Client: The target is a bacterial plasmid stabilization system protein: MVIYRTDDFLHDVEKLPTEAKRLLKKQEAIFIKSWLDPRLHVKKLKGFEGVYSIRITRRYRVLFYFRAKDAVFFAVGHRKEIYKRK

The starting binder is a nanobody: QVQLVESGGGLAKPGGSLRLSCVATGTILSLYIVGWYRQAPGKDRELVAEIAPEDFANYADSVKGRFTISRDDAKNAVYLQMSDLKSEDTAVYYCNIIQTEYRGGVLTSYRYWGQGTRVTVSS

This is the structural model for those sequences.
Amino acid sequence: MVIYRTDDFLHDVEKLPTEAKRLLKKQEAIFIKSWLDPRLHVKKLKGFEGVYSIRITRRYRVLFYFRAKDAVFFAVGHRKEIYKRK
Amino acid sequence: QVQLVESGGGLAKPGGSLRLSCVATGTILSLYIVGWYRQAPGKDRELVAEIAPEDFANYADSVKGRFTISRDDAKNAVYLQMSDLKSEDTAVYYCNIIQTEYRGGVLTSYRYWGQGTRVTVSS
Repeated sequence: MVIYRTDDFLHDVEKLPTEAKRLLKKQEAIFIKSWLDPRLHVKKLKGFEGVYSIRITRRYRVLFYFRAKDAVFFAVGHRKEIYKRK
Repeated sequence: QVQLVESGGGLAKPGGSLRLSCVATGTILSLYIVGWYRQAPGKDRELVAEIAPEDFANYADSVKGRFTISRDDAKNAVYLQMSDLKSEDTAVYYCNIIQTEYRGGVLTSYRYWGQGTRVTVSS
């Protein structure tokens, strides 16, 4: 499984605190091995079928969906704000 | 290329059973919400059953207790076991996945459909 990162996702990553960027890398490694690993805290995004979130830290989330055999990460940000964007 | 191929349709008597299969290539069905829909002549497609990656299944009220959806990850397949068939179950049955796309800052979702398999229930 490959993680594809959209331009919007990469832009969001630039805004993250340094520690959140480091923990993002850790969570990406877990995700590639098993996307339903309990440490990711995968949840469905209400109102959007086929869209999921994973936990990076207590405050930060990644949004993603699947395409063919791979994952597409399209947003990362604070849990209070990220769900309002979609 | 993603392809979904349904099979297992045919003729059944009322009270009979059929098992529909949906086999995929170019994708991994266990990553998706996989659904069975049906369309009777002159009617819209309607949900019959669906199964999520976490193996939660949902059923239309009209088929609860009679139909069972299941997944076989090794075969990359999803099944619909139909029991206690009724004339109202006569339809073309379609397998589908929900495909999501993020383009220009906007999420859109659509269903990618197979070709369908015909089920006829008659005396």

How does it sit?

Consultant: All structures and binding changes here are computed, not measured. Numbering is sequential along each chain, not by an antibody scheme.

In CDR3, Y102 lies against target T6, D8, Y65 and F74, hydrogen-bonding to D8 and, through its backbone, Y65. Binder L107 covers target F48, V51 and F74, while R111 forms a salt bridge with target E49. CDR1 rests around target F66, A68 and K69, and CDR2's P53 meets target W35.

Client: Binder I33 grazes target G50 and Y52, while T100 touches V51 and Y65 and hydrogen-bonds to E49's backbone. What do I33T and T100I do to the strength of the complex?

Consultant: They strengthen it, by prediction, so this variant becomes the parent for further mutations. I100 trades the hydrogen bond for added packing against target F48 and G50. That nonpolar contact may help, but its effect can't be separated from I33T's.

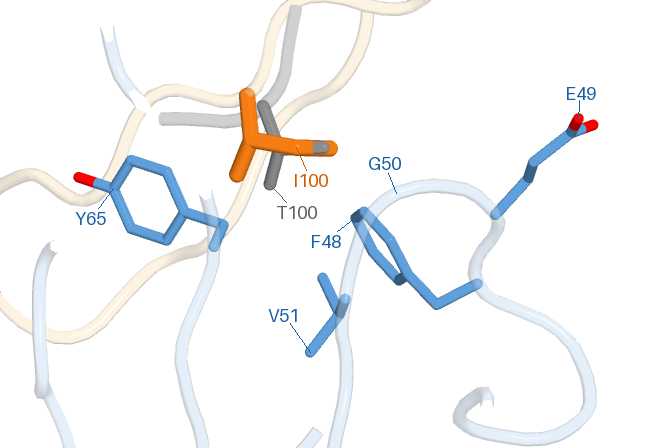
T100I near target F48, E49 and Y65, with the old side chain gray, the new orange and target residues blue. In every panel, a dashed line is a polar contact in that particular model; a bond that most other predictions lack is treated as absent in the text.

Client: Binder I28 touches target K69, and I100 sits among F48, G50, V51 and Y65. With I28W and I100R, would the complex be more or less stable?

Consultant: Far less stable, as modelled. W28 finds no lasting partner. R100 hydrogen-bonds to target E49's backbone, but its charge may suit the nonpolar surroundings poorly.

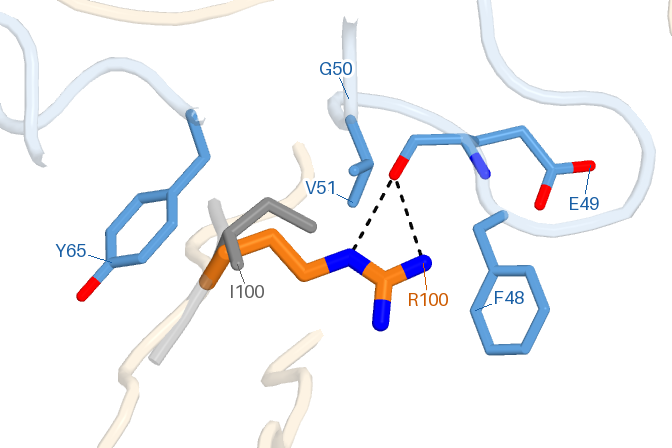
I100R near target F48, E49, V51 and Y65.

Client: Binder T33 skims target K44, E49 and Y52, and P53 touches W35. Is T33I with P53M worth pursuing?

Consultant: Not for predicted binding, which is about unchanged, so the parent stays. I33 packs against target G50 and Y52, and M53 adds F66 and a backbone hydrogen bond to W35. The binder shifts, and losing its T27 and I28 contacts may cancel those gains.

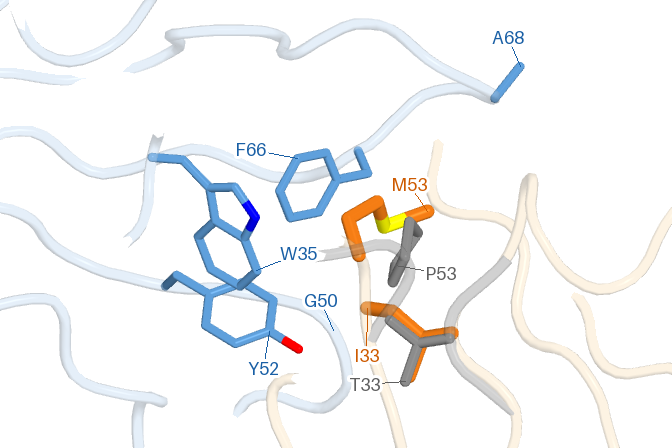
P53M and T33I near target W35, Y52 and F66, with the parent overlaid on the new pose.

Client: Binder P53 meets target W35, and L107 covers F48, Y65, F74 and K86. How do P53Q and L107V affect binding?

Consultant: They weaken predicted binding greatly, and no reliable pose emerges. Valine may be too short for that aromatic patch, though either mutation could be responsible.

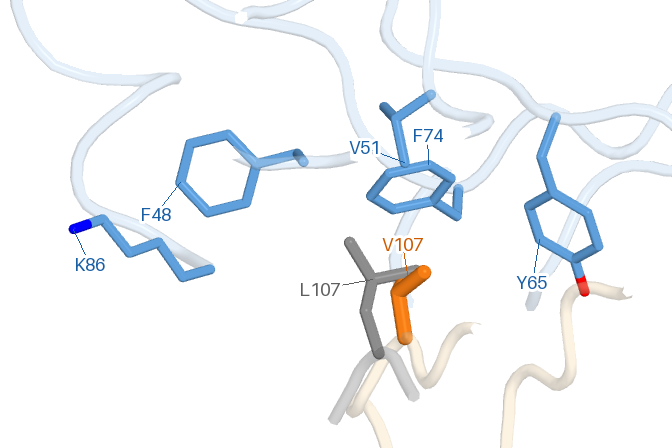
L107V near target F48, Y65 and F74.

Client: Binder I28 touches target K69. I100 and Y102 lie against Y65, E101 grazes it, and Y102 also bonds to D8. Would I28L, I100A, E101L and Y102D make the complex more or less stable?

Consultant: Much less stable in the prediction, with no dependable placement. Alanine and aspartate probably sacrifice packing, and aspartate could repel target D8.

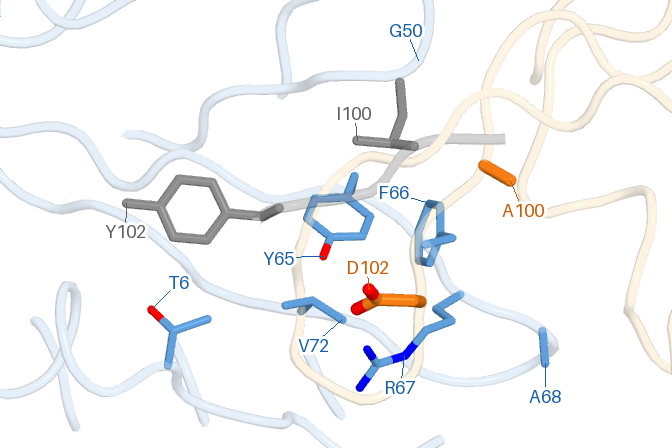
I100A and Y102D overlaid on the parent's pose, near target T6, G50 and Y65.

Client: Binder E54 only brushes target L36 and K44, as T108 does F48. Is the E54Y, T108L variant worth pursuing?

Consultant: No, it is predicted to bind worse. Y54 reaches target M1, W35, F66 and K69, while L108 holds nothing steadily. The binder moves and its T27 and I28 lose contact, which may outweigh the new packing.

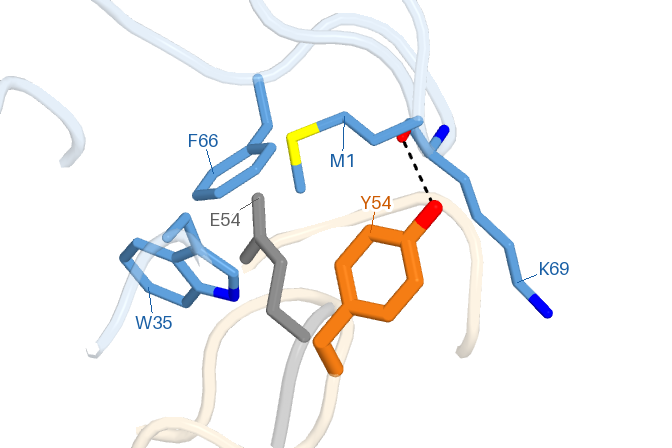
E54Y near target M1, W35, F66 and K69, with the parent overlaid on the new pose.

Client: Binder Y32 touches target F66 and hydrogen-bonds to A68's backbone, while binder E50 sits near the like-charged E49. What do Y32W and E50H do to binding strength?

Consultant: They lower it sharply in the model. The repulsion goes, but W32 merely rests on target A68, and binder R111 loses its salt bridge. The missing polar bonds are a plausible cause.

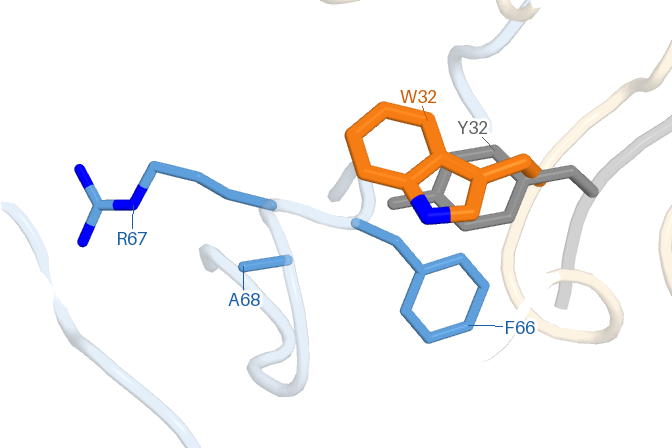
Y32W near target F66, R67 and A68.

Client: Binder E50 lies near target E49, R111 pairs with that glutamate, and I100 and Y102 press against Y65. Would E50S, I100V, Y102L and R111S raise or lower stability?

Consultant: Predicted stability falls steeply, and the pose is uncertain. Leucine can't reproduce tyrosine's hydrogen bond to target D8, nor serine the salt bridge, so several losses may add up.

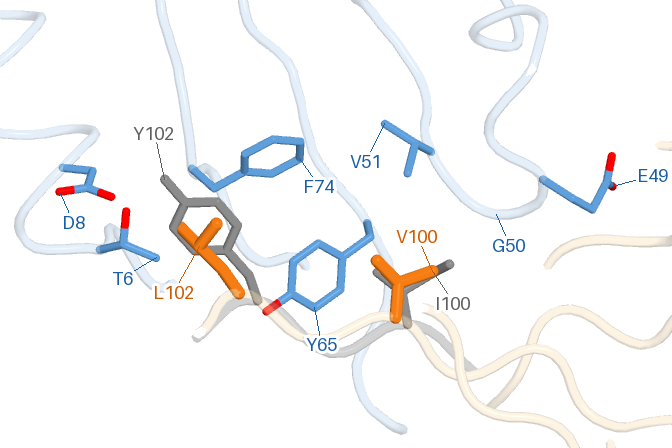
I100V and Y102L near target D8, Y65 and F74.

Client: Binder E54 grazes target L36 and K44, and I98 leans on E49. Is E54T with I98E worth taking further?

Consultant: No, expected binding is far worse. T54 has no steady partner, E98 hardly meets target E49 and G50, and binder I100 and S109 slide off F48. Repulsion from E49 may drive the shift.

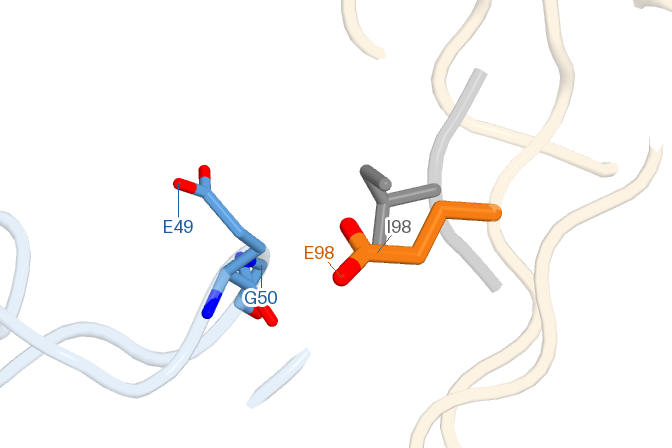
I98E near target E49 and G50.

Client: Binder Y32 contacts target F66 and A68, P53 meets W35, and L107 and S109 share F48. What do Y32F, P53L, L107D and S109F do to the complex?

Consultant: They are predicted to weaken it severely, leaving no trustworthy pose. Likely costs include placing a charge against aromatic rings and removing Y32's hydrogen-bonding hydroxyl.

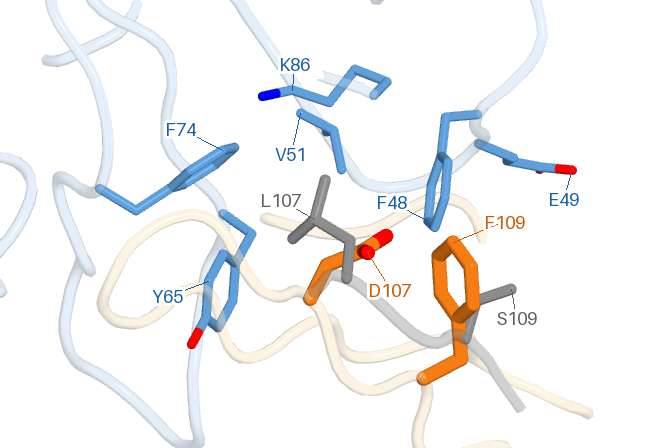
L107D and S109F overlaid on the parent's pose, near target F48, Y65 and F74.

Client: Binder S30 skims target W35, and T33 skims K44, E49 and Y52. Would S30W and T33E leave the complex more or less stable?

Consultant: Far less stable, as computed. With no settled pose, contacts can't explain it, though tryptophan's bulk or an acid near target E49 might.

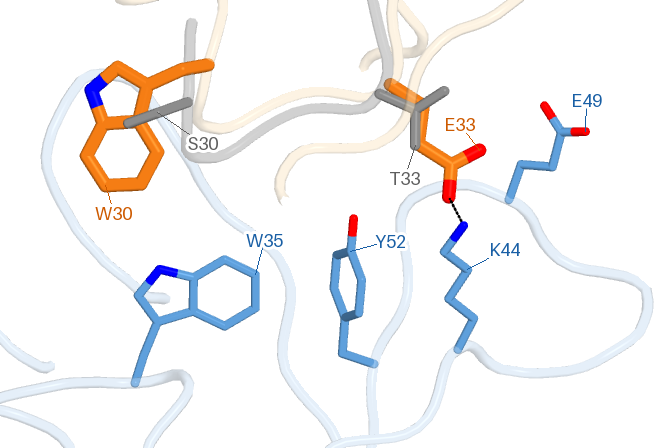
T33E and S30W near target W35, K44, E49 and Y52.

Client: Binder T33 brushes target Y52 and its surroundings, P53 touches W35, S109 touches F48, and R111 pairs with E49. Is a variant with T33I, P53M, S109Y and R111H worth pursuing?

Consultant: Yes, it is predicted to bind better and becomes the parent. The pose shifts, I33 and M53 make the same contacts as before, and binder E50 again forms a salt bridge with target K44. Y109 packs against target E49, and H111 hydrogen-bonds to it. Since T33I with P53M was neutral, the other two mutations, singly or jointly, probably tip the balance.

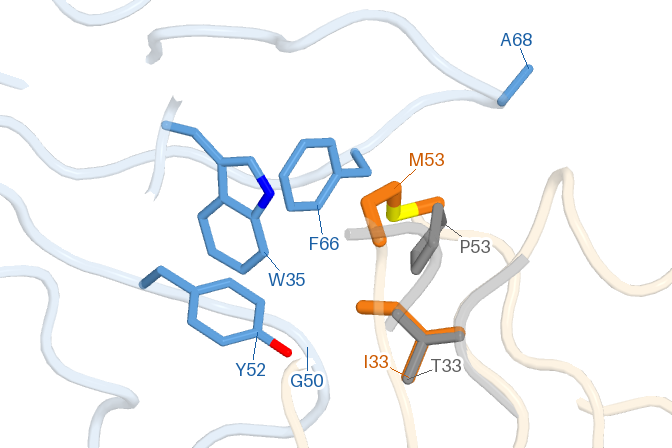
P53M and T33I near target W35, G50, Y52 and F66, with the previous parent overlaid on the new pose.

Client: Binder N58 touches target K44, and H111 bonds to E49. How do N58F and H111N change binding strength?

Consultant: They reduce it, by prediction. F58 keeps the K44 contact, but N111 scarcely reaches E49. That lost hydrogen bond may matter, although binder Y109 gains one to E49's backbone.

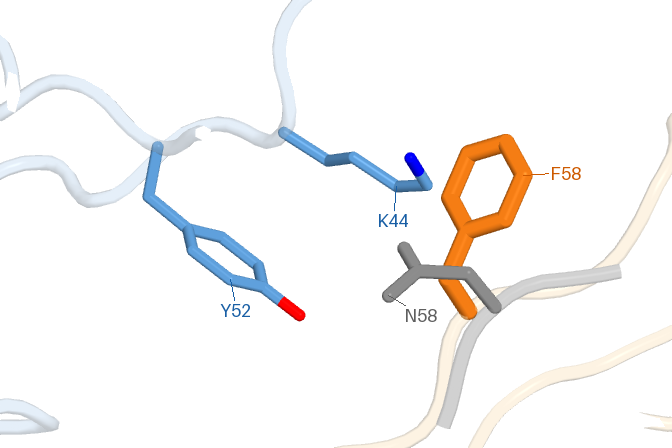
N58F near target K44 and Y52.

Client: Binder L31 rests on target A68, I98 and Y109 on E49, and G105 grazes D8 and K86. With L31V, I98N, G105R and Y109R, is the complex more or less stable?

Consultant: Much less stable in the model. V31 and R109 keep their partners and add hydrogen bonds, but N98 loses contact and R105 approaches target R85. Lost packing and repulsion between the arginines may both contribute.

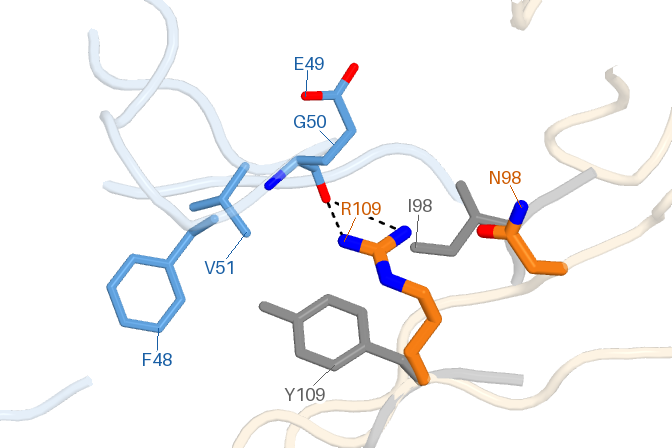
Y109R and I98N near target F48 and E49.

Client: Binder I33 touches target G50 and Y52, E101 brushes Y65, L107 covers F48, Y65 and F74, and Y109 meets E49. Are I33E, E101Q, L107Y and Y109M worth pursuing together?

Consultant: No, predicted binding is far worse, with no convincing placement. Both variants with glutamate at binder position 33 fare badly, suggesting an acid is unwelcome there, though neither isolates it.

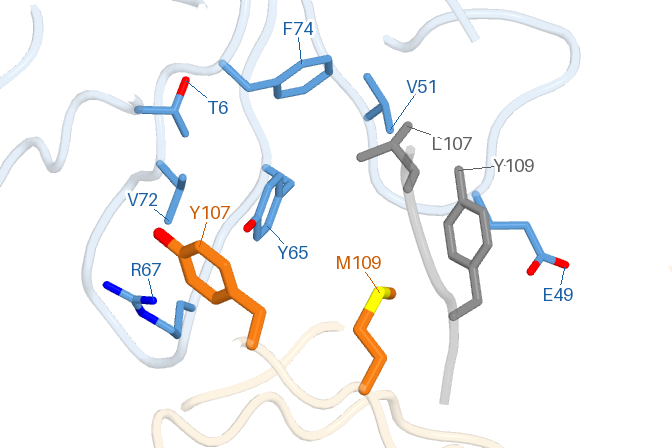
L107Y and Y109M overlaid on the parent's pose, near target E49, Y65 and F74.

Client: Binder M53 holds target W35 and F66, and F56 covers W35, L36 and Y52. Binder I100 meets G50 and Y65, and V106 grazes K86. What do M53F, F56V, I100V and V106Y do to binding?

Consultant: They weaken it greatly, as modelled. The binder shifts, with F53 spreading over target W35, L36, Y52 and V42 through K44. V100 stays packed, but V56 and Y106 have no stable contact. Perhaps the new ring can't replace F56 without pulling the binder out of position.

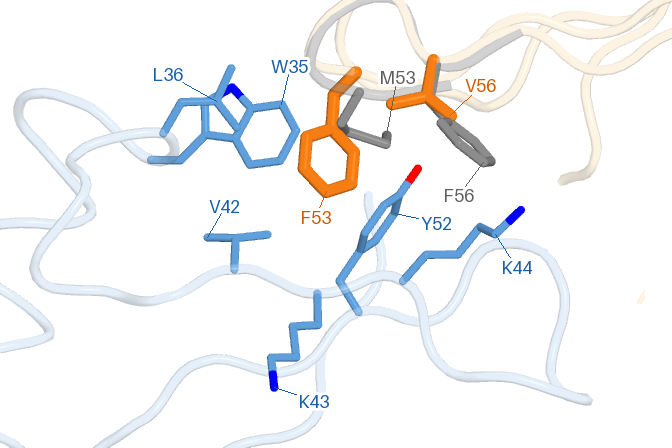
M53F and F56V near target W35, L36, K44 and Y52, with the parent overlaid on the new pose.

Client: Binder I98 leans on target E49, and I100 on G50 and Y65. Would I98L and I100T make the complex more or less stable?

Consultant: More stable, by prediction, so both are kept. L98 still touches target E49, while T100 keeps Y65 and regains the hydrogen bond to E49's backbone. Binder Y109 picks up F48, and L107 exchanges Y65 for V51. Position 100 has now changed both ways in improved variants, so its preference may depend on context, or the accompanying mutations may supply the gains.

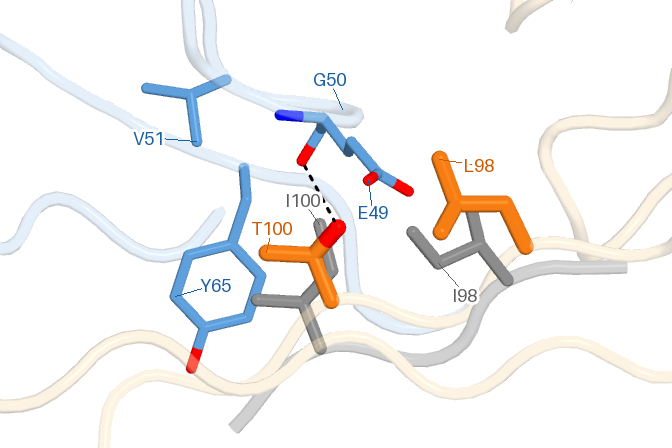
I100T and I98L near target E49, G50, V51 and Y65.

Client: Which design comes out best overall?

Consultant: That variant, with this sequence: QVQLVESGGGLAKPGGSLRLSCVATGTILSLYIVGWYRQAPGKDRELVAEIAMEDFANYADSVKGRFTISRDDAKNAVYLQMSDLKSEDTAVYYCNILQTEYRGGVLTYYHYWGQGTRVTVSS

It differs from the start by P53M, I98L, S109Y and R111H, with positions 33 and 100 restored. Its predicted binding is far better, and its interface is modelled with confidence.

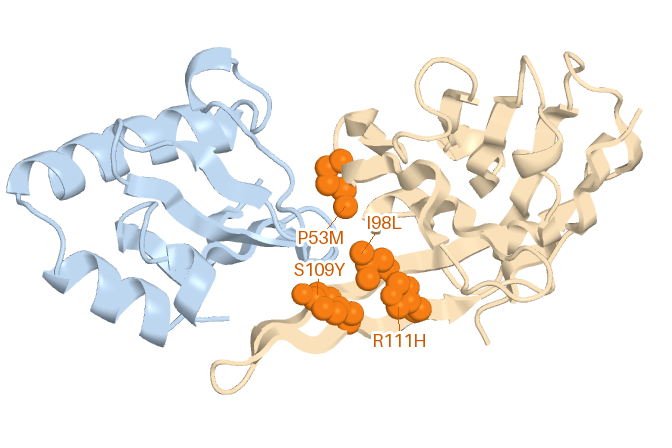
The final complex, target pale blue and binder pale orange, with side chains that differ from the start as orange spheres.

Client: What does this target want from a binder?

Consultant: The predictions favor a CDR3 that covers target F48, Y65 and F74, using leucine at 107 and a tyrosine at 102 that also bonds to D8. Around target E49, they favor nonpolar packing from L98 and hydrogen bonds from T100, Y109 and H111. Target W35 and Y52 suit hydrophobic partners, here binder M53, F56 and I33, while target K44 pairs with binder E50.

They disfavor acids at binder positions 33, 98, 102 and 107, arginine at 100 or 105, and smaller side chains at 56, 102 or 107. All those warnings come from combined mutations, so each remains an inference.